How does a small helical protein grip a surface that is both positively charged and greasy in patches? The site on this target, a DUF3795 domain-containing protein, sets lysines and arginines among leucines, a valine and a tryptophan. A binder must accommodate the charges while covering the hydrophobic groups between them.

Target sequence: MKAKVTRPGAMAMKRELVAPCGMNCNLCSWVVDPSKPGCLGCRPRGRGCIHKKGLCRKLAKQEIDFCYKCDQFPCASLLLVEKRYVKTHNYSFVENLDYIRRRGMPAFLRRETKRYSCPSCAKLLTVHSDICPHCRQRHNRKERR

Starting minibinder: PPFRPLFGGMDFDEMYDFMMDMMMERFFKRFNYDGLSSSEQEKLVKMMERMEDELEEFFEELEEFYDYFFQ

Folding the sequences together gives this model.
């Protein structure tokens, strides 16, 4: 019996757009929404990278590539951003990093694609808004599982 | 009717997130966060937490006010 070909959905997201802090920049409105100014993501030194630009020495010196590899994980500065994103967007960086550590990046990207594909147009949603940036249909982001 | 974006295509949630990210970057850079002691780091983070909570309440009130005028 031939092995089944891997699902193509996980290959649409770029692994380098998953930030060291656990933010999935593939789902950032500044990356995904063509009406926004644009962002290259936190690893290529895009806008909104809280830990990249000298705010965390270990990340700036590339001593670690994900915060879950830090002996201080989860550190106080990460938990500050974590609290806000959980409260405002129902999106946990710490849970993302734990999932990546346990299940690997390909499994994480498949999960994110399943959770954040627009049911109306199949393009990527954003964690920052209930409105699909492509078809403009409203989808409650707090009901995403 | 759908709300229009207020500031360069940002809604209130996006504007709040943008401001909090910018303030965190500026405060952590200004105080050299990575060079602080653990107790100083905790204090700065707690002050940032309080500020974020209060500004979240302000943005919620602002959004309600906007909705009242532009429904």
């Amino acid at each position: 019996m031939k092995a089944k070909v891997t699902r193509p959905g996980a290959m649409a997201m770029k692994r380098e757009l998953v930030a060291p802090c656990g933010m999935n920049c593939n789902l950032c409105s500044w990356v995904v929404d063509p009406s926004k100014p644009g962002c290259l993501g936190c690893r290529p030194r895009g806008r909104g990278c809280i830990h990249k630009k000298g705010l965390c020495r270990k990340l700036a010196k590339q001593e670690i590539d994900f915060c879950y590899k830090c002996d201080q994980f989860p550190c106080a500065s990460l938990l500050l951003v974590e609290k806000r994103y959980v409260k405002t967007h129902n999106y946990s960086f710490v849970e993302n990093l734990d999932y990546i550590r346990r299940r690997g990046m390909p499994a994480f990207l498949r999960r994110e694609t399943k959770r954040y594909s627009c049911p109306s147009c199949a393009k990527l949603l954003t964690v920052h808004s209930d409105i699909c940036p492509h078809c403009r249909q409203r989808h409650n982001r707090k009901e995403r599982r | 009717p759908p709300f229009r974006p207020l500031f360069g295509g940002m809604d209130f949630d996006e504007m709040y997130d943008f401001m909090m990210d910018m303030m965190m970057e500026r405060f952590f850079k200004r105080f050299n966060y990575d060079g602080l002691s653990s107790s100083e780091q905790e204090k700065l983070v707690k002050m940032m937490e309080r500020m974020e909570d209060e500004l979240e309440e302000f943005f919620e009130e602002l959004e309600e006010f906007y909705d009242y005028f532009f429904q």

All structures and binding effects here are computed predictions, not experimental findings. Each variant is built from, and compared with, the template, meaning the leading design at that point. Substitutions are always in the binder, and the target's residues are marked as such.

Are D11→Q and D17→W together predicted to help or hurt?

Result: They hurt badly, and no reliable complex is predicted. D11 only grazes target S129, but D17, in the first helix, forms a salt bridge with target R84 and a hydrogen bond with target H89. Replacing that small acid with a bulky, neutral ring is the likelier cause, though the substitutions are not tested separately.

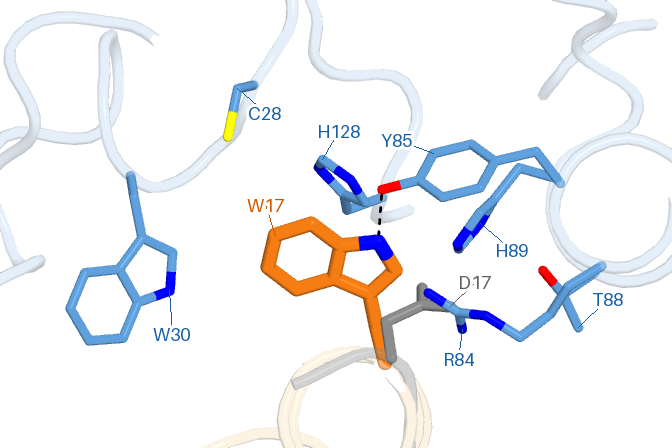
D17→W near target W30, R84 and H89, with the old side chain gray, the new one orange and target residues blue. Here and below, any dashes link polar atoms that lie close in one sampled model; a bond that most other predictions lack is treated as absent in the text.

What is the expected binding outcome of E52→Q relative to the template?

Result: Likely improved. E52, in the second helix, rests on target L80 and pairs with target R84. Glutamine gives up the salt bridge but hydrogen-bonds to both R84 and the backbone of L80. An amide can donate a hydrogen bond where a carboxylate cannot, which probably explains the gain. This variant becomes the template.

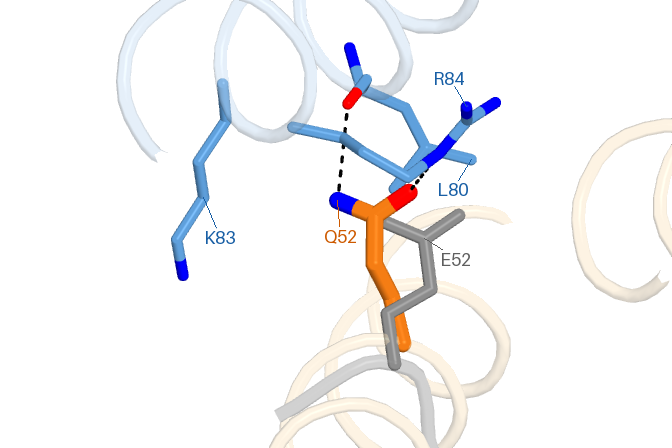
E52→Q beside target L80, K83 and R84.

Say we introduce D13→N, F18→Y and D34→L. Is the prediction a gain, a loss or no real change in binding?

Result: A gain. N13 stays against target T88 but loses a salt bridge to target R141. Y18 keeps the ring contact with target W30 and also reaches target R47. In the loop between the helices, L34 adds target L55 to its neighbours C56 and R57, plausibly a better hydrophobic match. The credit cannot be divided, and all three are carried forward.

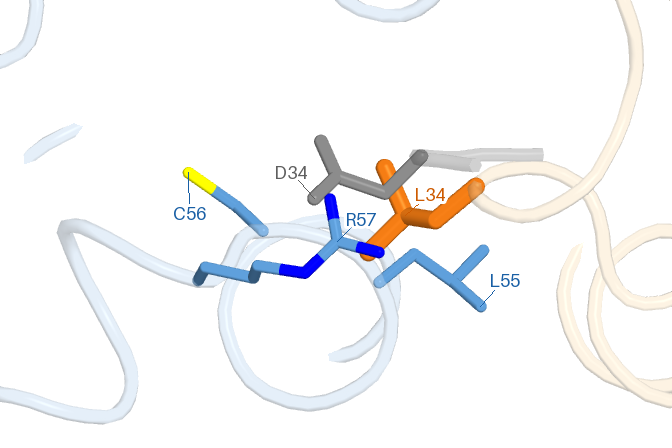
D34→L beside target L55, C56 and R57.

True or false: E14→L, M24→F and F28→L would boost predicted affinity.

Result: False; predicted affinity goes down. Leucine at 14 avoids a like charge, target D33, but forfeits a hydrogen bond to target S29 and a salt bridge to target K36. F24 touches target L80 but no longer V81, while L28 still meets target L55. The binder's N-terminal loop also loses the hold of G9 and M10 on the target.

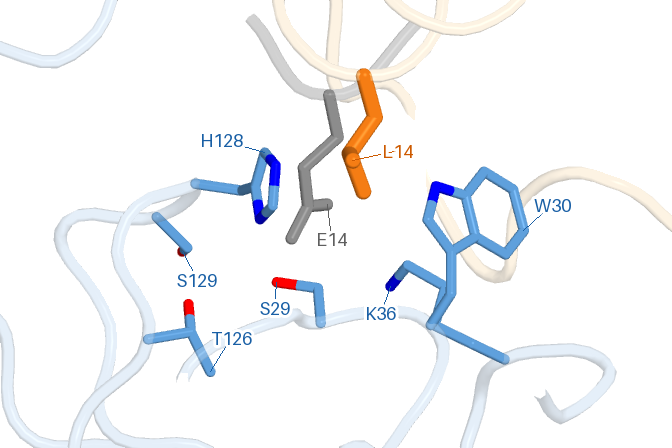
E14→L among target S29, W30, K36 and H128.

Is the M20→R variant predicted to be better, worse or a tie?

Result: Much worse, with no dependable binding arrangement. M20 lies against target R84, whose long side chain offers surface to a neutral neighbour. Arginine would bring a second positive charge there, so repulsion is a reasonable inference.

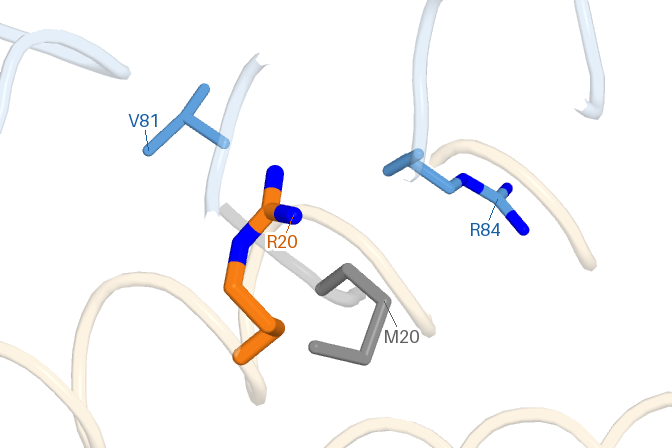
M20→R near target V81 and R84.

Should G9→S, M20→F and F28→Y help or hurt predicted binding?

Result: They hurt, by a wide margin. The backbone hydrogen bond from G9 to target K36 disappears, and E14 loses touch with target S29 and W30. F20 still lies against target R84, but Y28 only brushes target L55. The loop may need glycine's flexibility, although any of the three could contribute.

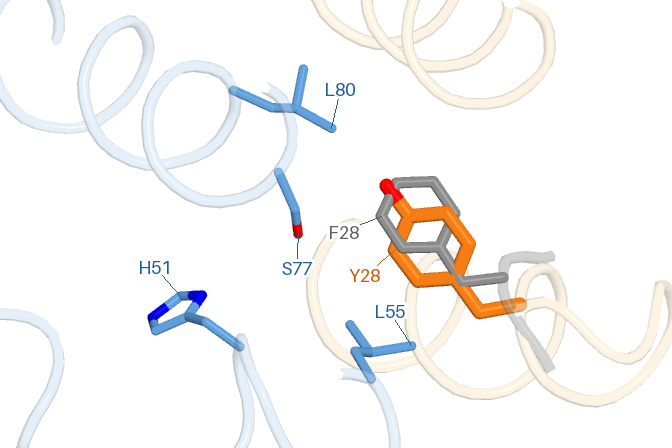
F28→Y near target L55, S77 and L80.

How is binding expected to compare with the template after D11→F, D21→N and L34→Y?

Result: Likely impaired. F11 loses the hydrogen bond to target S129. N21 trades a salt bridge with target R84 for hydrogen bonds to it and target H51. Y34 bonds to target S77 but leaves target R57. The binder shifts and its G9 and M10 contacts lapse, so the new bonds apparently fail to compensate.

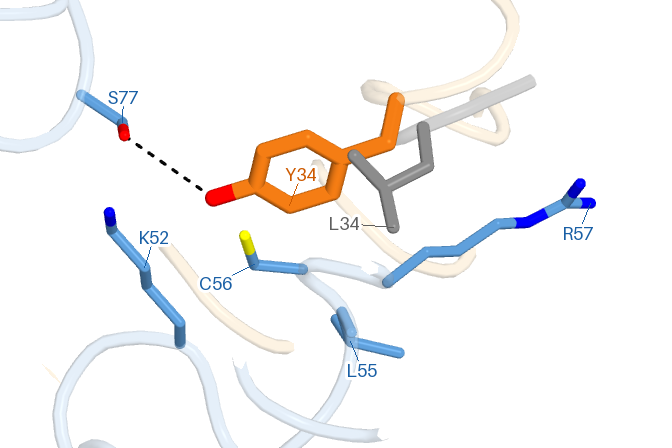
L34→Y near target L55, C56, R57 and S77.

Suppose we make Y33→D. Does the model predict a gain, a loss or no real change?

Result: A large loss. Y33, in the connecting loop, touches target L55 and S77 only lightly, and aspartate makes no lasting contact. Far along the chain, M10 and D11 lose their partners. So light a contact hardly explains the drop; perhaps the ring also supports the binder's own shape.

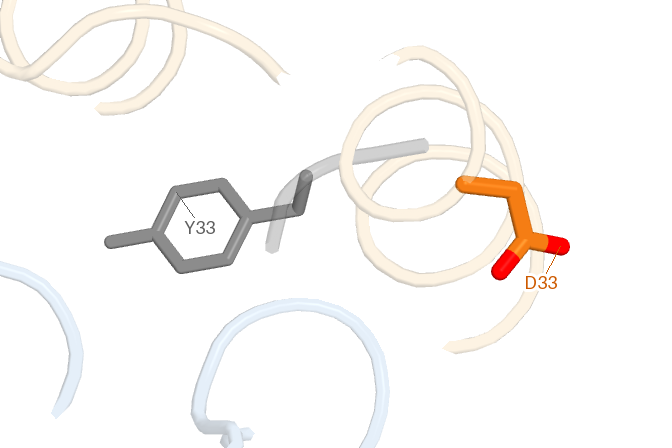
Y33→D, with the old binder laid onto the new pose and no target residue close enough to be drawn.

True or false: D21→F is expected to raise affinity.

Result: False; predicted affinity falls sharply, and the model cannot place the binder with confidence. D21 forms a salt bridge with target R84. Phenylalanine removes the charge and adds bulk, either of which could unsettle this polar spot.

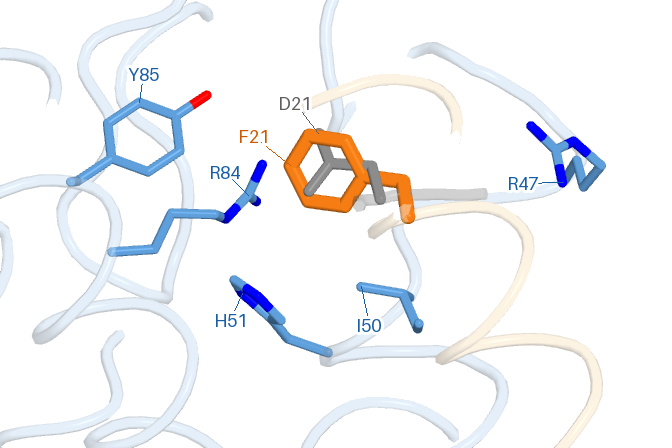
D21→F near target I50, H51, R84 and Y85.

Which label fits the prediction for L34→V: better, worse or tie?

Result: Tie. The shorter valine only skims target L55, C56 and R57, where leucine sits snugly. F28 loses target L55, while Y33 settles against target S77. A close fit at 34 therefore seems dispensable. The template keeps leucine.

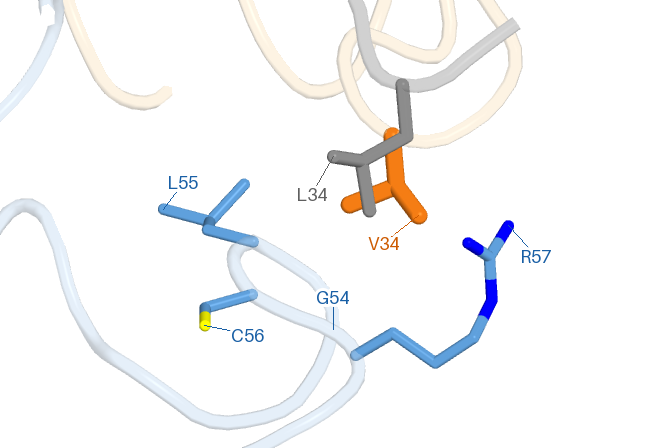
L34→V beside target L55, C56 and R57.

Do G8→W, Y18→R and E49→R help or hurt in the model?

Result: They hurt. W8 finds no stable partner where glycine grazed target S35 and K36, and the neighbouring G9 and M10 lose their grip. R18 keeps target W30 but not R47. In the second helix, R49 replaces a salt bridge to target K83 with a close like charge, a plausible part of the cost.

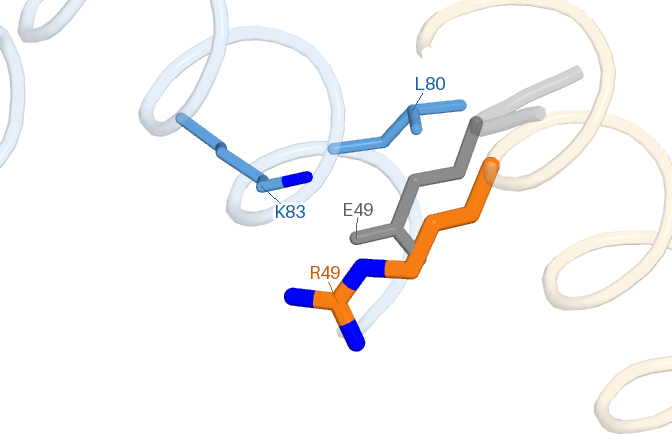
E49→R beside target L80 and K83.

What binding outcome is expected from M24→N, Y33→T and Q52→D?

Result: Likely severely impaired, with no trustworthy complex to inspect. In the template, M24 covers target L80 and V81, Y33 lies loosely by target L55 and S77, and Q52 bonds to target L80 and R84. The replacements are all shorter, and probably give up hydrophobic cover, the ring and the amide donor at once.

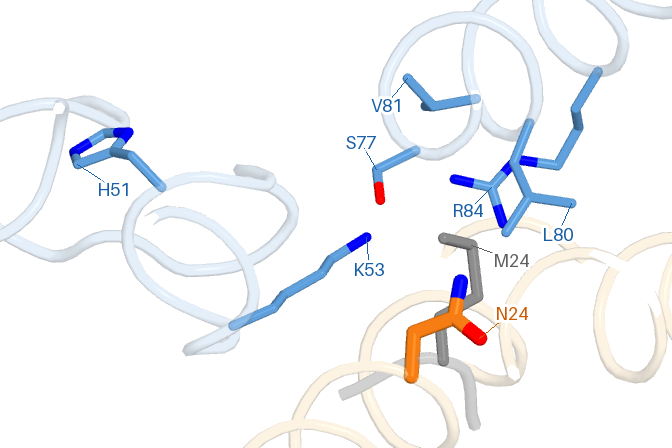
M24→N near target L80, V81 and R84.

Say we engineer in G9→L, Y16→F and E49→R. Is that a predicted gain, a loss or no real change?

Result: A large loss, again without a credible binding mode. G9 normally bonds through its backbone to target K36, Y16 leans on target R84 and T88, and E49 pairs with target K83. Losing a hydroxyl at 16 looks mild beside crowding the loop and reversing a charge, but none is isolated.

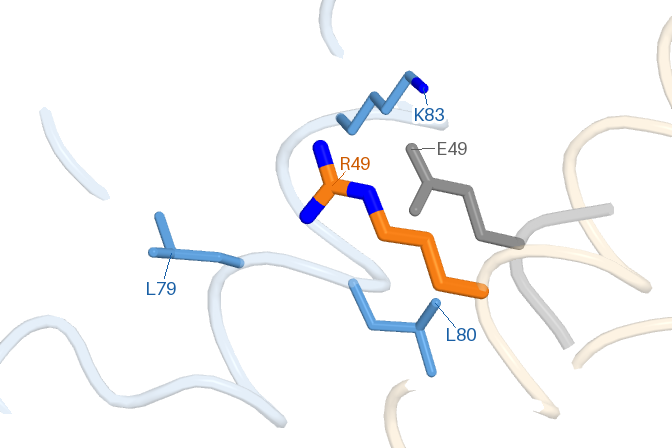
E49→R near target L79, L80 and K83.

True or false: S39→K and V45→I would strengthen predicted binding.

Result: True; predicted affinity goes up. Both lie in the second helix. Position 39 has no persistent target contact before or after. V45 rests on target A76, whereas I45 lightly touches target A76, S77 and L80. These contacts do not explain the gain, which might arise within the binder. Both substitutions join the template.

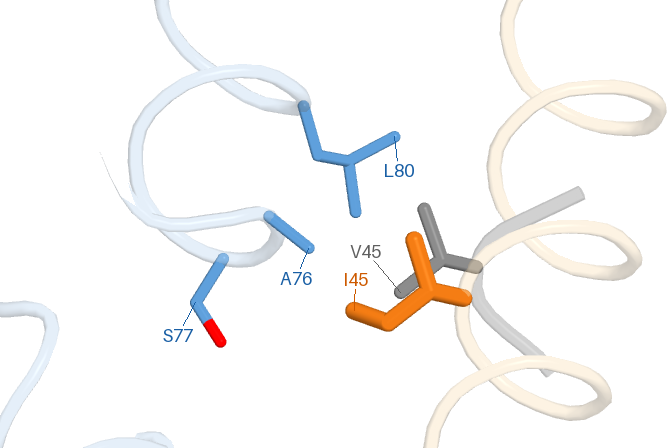
V45→I near target A76, S77 and L80.

Does the prediction for L6→Q, M24→Q and Y33→F come out better, worse or tied?

Result: Worse. Position 6 stays off the interface. Q24 hydrogen-bonds to target K53 but abandons target L80 and V81, suggesting that a polar tip is a poor exchange for hydrophobic cover. F33 keeps target L55 but lacks the hydroxyl that, in this template, bonds to target S77.

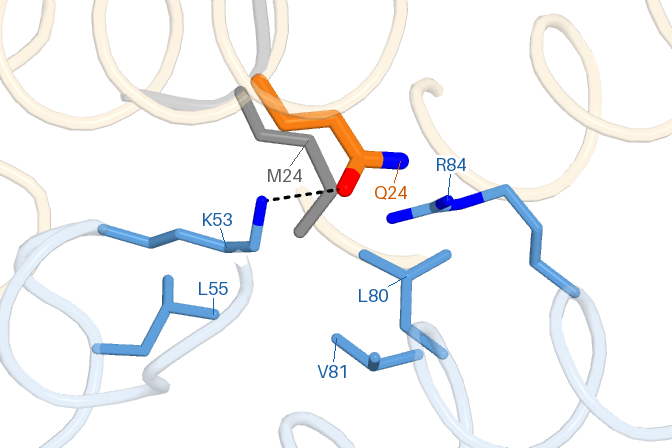
M24→Q near target K53, L80 and V81.

Are E14→I, E25→Q and Q52→I expected to help or hurt?

Result: They hurt greatly. I14 merely touches target S29, without glutamate's bonds to it and target K36, and the G9 and M10 contacts vanish. Q25 moves from target K53 to I50. I52 meets target L80 but cannot reproduce glutamine's hydrogen bonds. Stripping polar partners from both helices probably accounts for much of the loss.

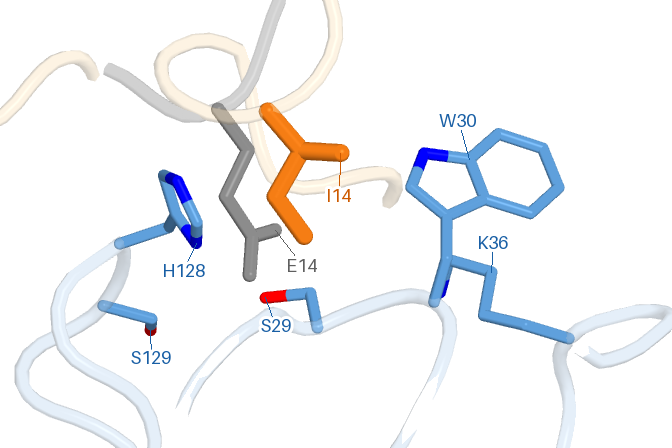
E14→I among target S29, W30, K36 and H128.

Relative to the template, what is expected of binding with E14→D, D17→E and E56→K?

Result: Likely much impaired. D14 still bonds to target S29 and K36, and E17 to target R84 and H89, but neither retains its contact with target H128. K56 gives up a salt bridge to target K87 and touches target T88 instead. The N-terminal loop loosens too. Side-chain length may matter as well as charge, though the reversal at 56 could be responsible.

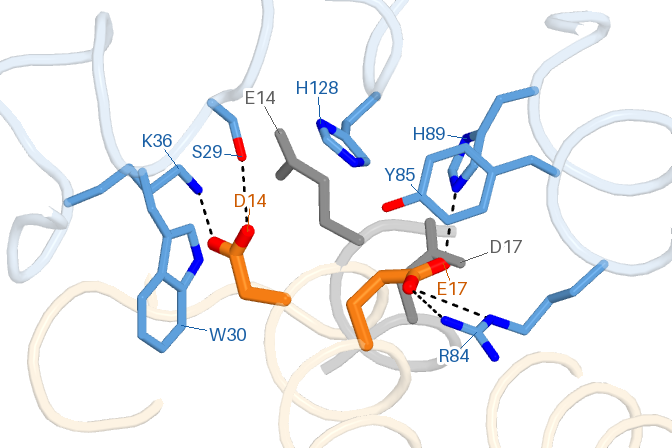
D17→E and E14→D among target S29, W30, K36, R84 and H89.

Suppose we introduce M10→F, E14→R and Y18→V. Is a gain, a loss or no real change predicted?

Result: A loss. In the template, all three positions touch target W30, and none of the replacements does. F10 and V18 make no lasting contact, while R14 bonds to target H128 instead of target S29 and K36. Uncovering the tryptophan and losing a salt bridge are both plausible causes.

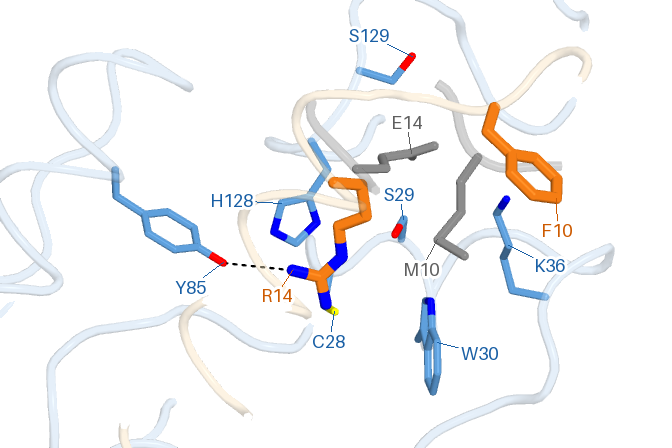
E14→R and M10→F near target S29, W30, K36 and H128.

The best design overall carries D13→N, F18→Y, D34→L, S39→K, V45→I and E52→Q. It is predicted to bind far better than the starting minibinder, with a confidently modelled interface.

Final sequence: PPFRPLFGGMDFNEMYDYMMDMMMERFFKRFNYLGLSSKEQEKLIKMMERMQDELEEFFEELEEFYDYFFQ

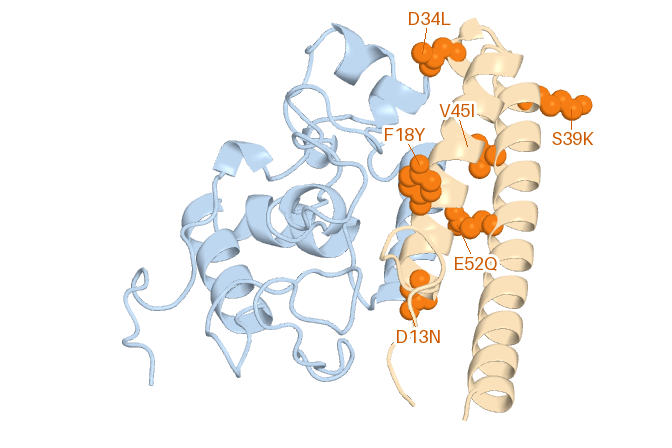
The whole final complex, with the target pale blue, the binder pale orange and side chains that differ from the start as orange spheres.

What, then, does this target want? The predictions favor a binder that surrounds target R84 with suitable partners: acids at 17 and 21, a neutral methionine at 20, and a glutamine at 52 that also bonds to the backbone of target L80. They favor hydrophobic cover from M24 and F28 over the target's L55, L80 and V81 patch, tyrosine at 33, and leucine or valine at 34.

Toward the edges, they favor acids facing lysines: E14 with target K36, E49 with target K83 and E56 with target K87. Binder M10, E14 and Y18 cover target W30, and G9 ties the loop to target K36, a contact missing from many of the poorer variants. These preferences, like those at 17, 24 and 28, rest on combined substitutions and are less certain.

The clearest things to avoid, by prediction, are a positive charge at 20, a bulky ring at 21 and aspartate at 33. More tentatively, avoid reversing the acids that face lysines, enlarging G9, making 24 polar, or putting hydrophobic side chains in place of the hydrogen-bonding ones at 14, 17 and 52.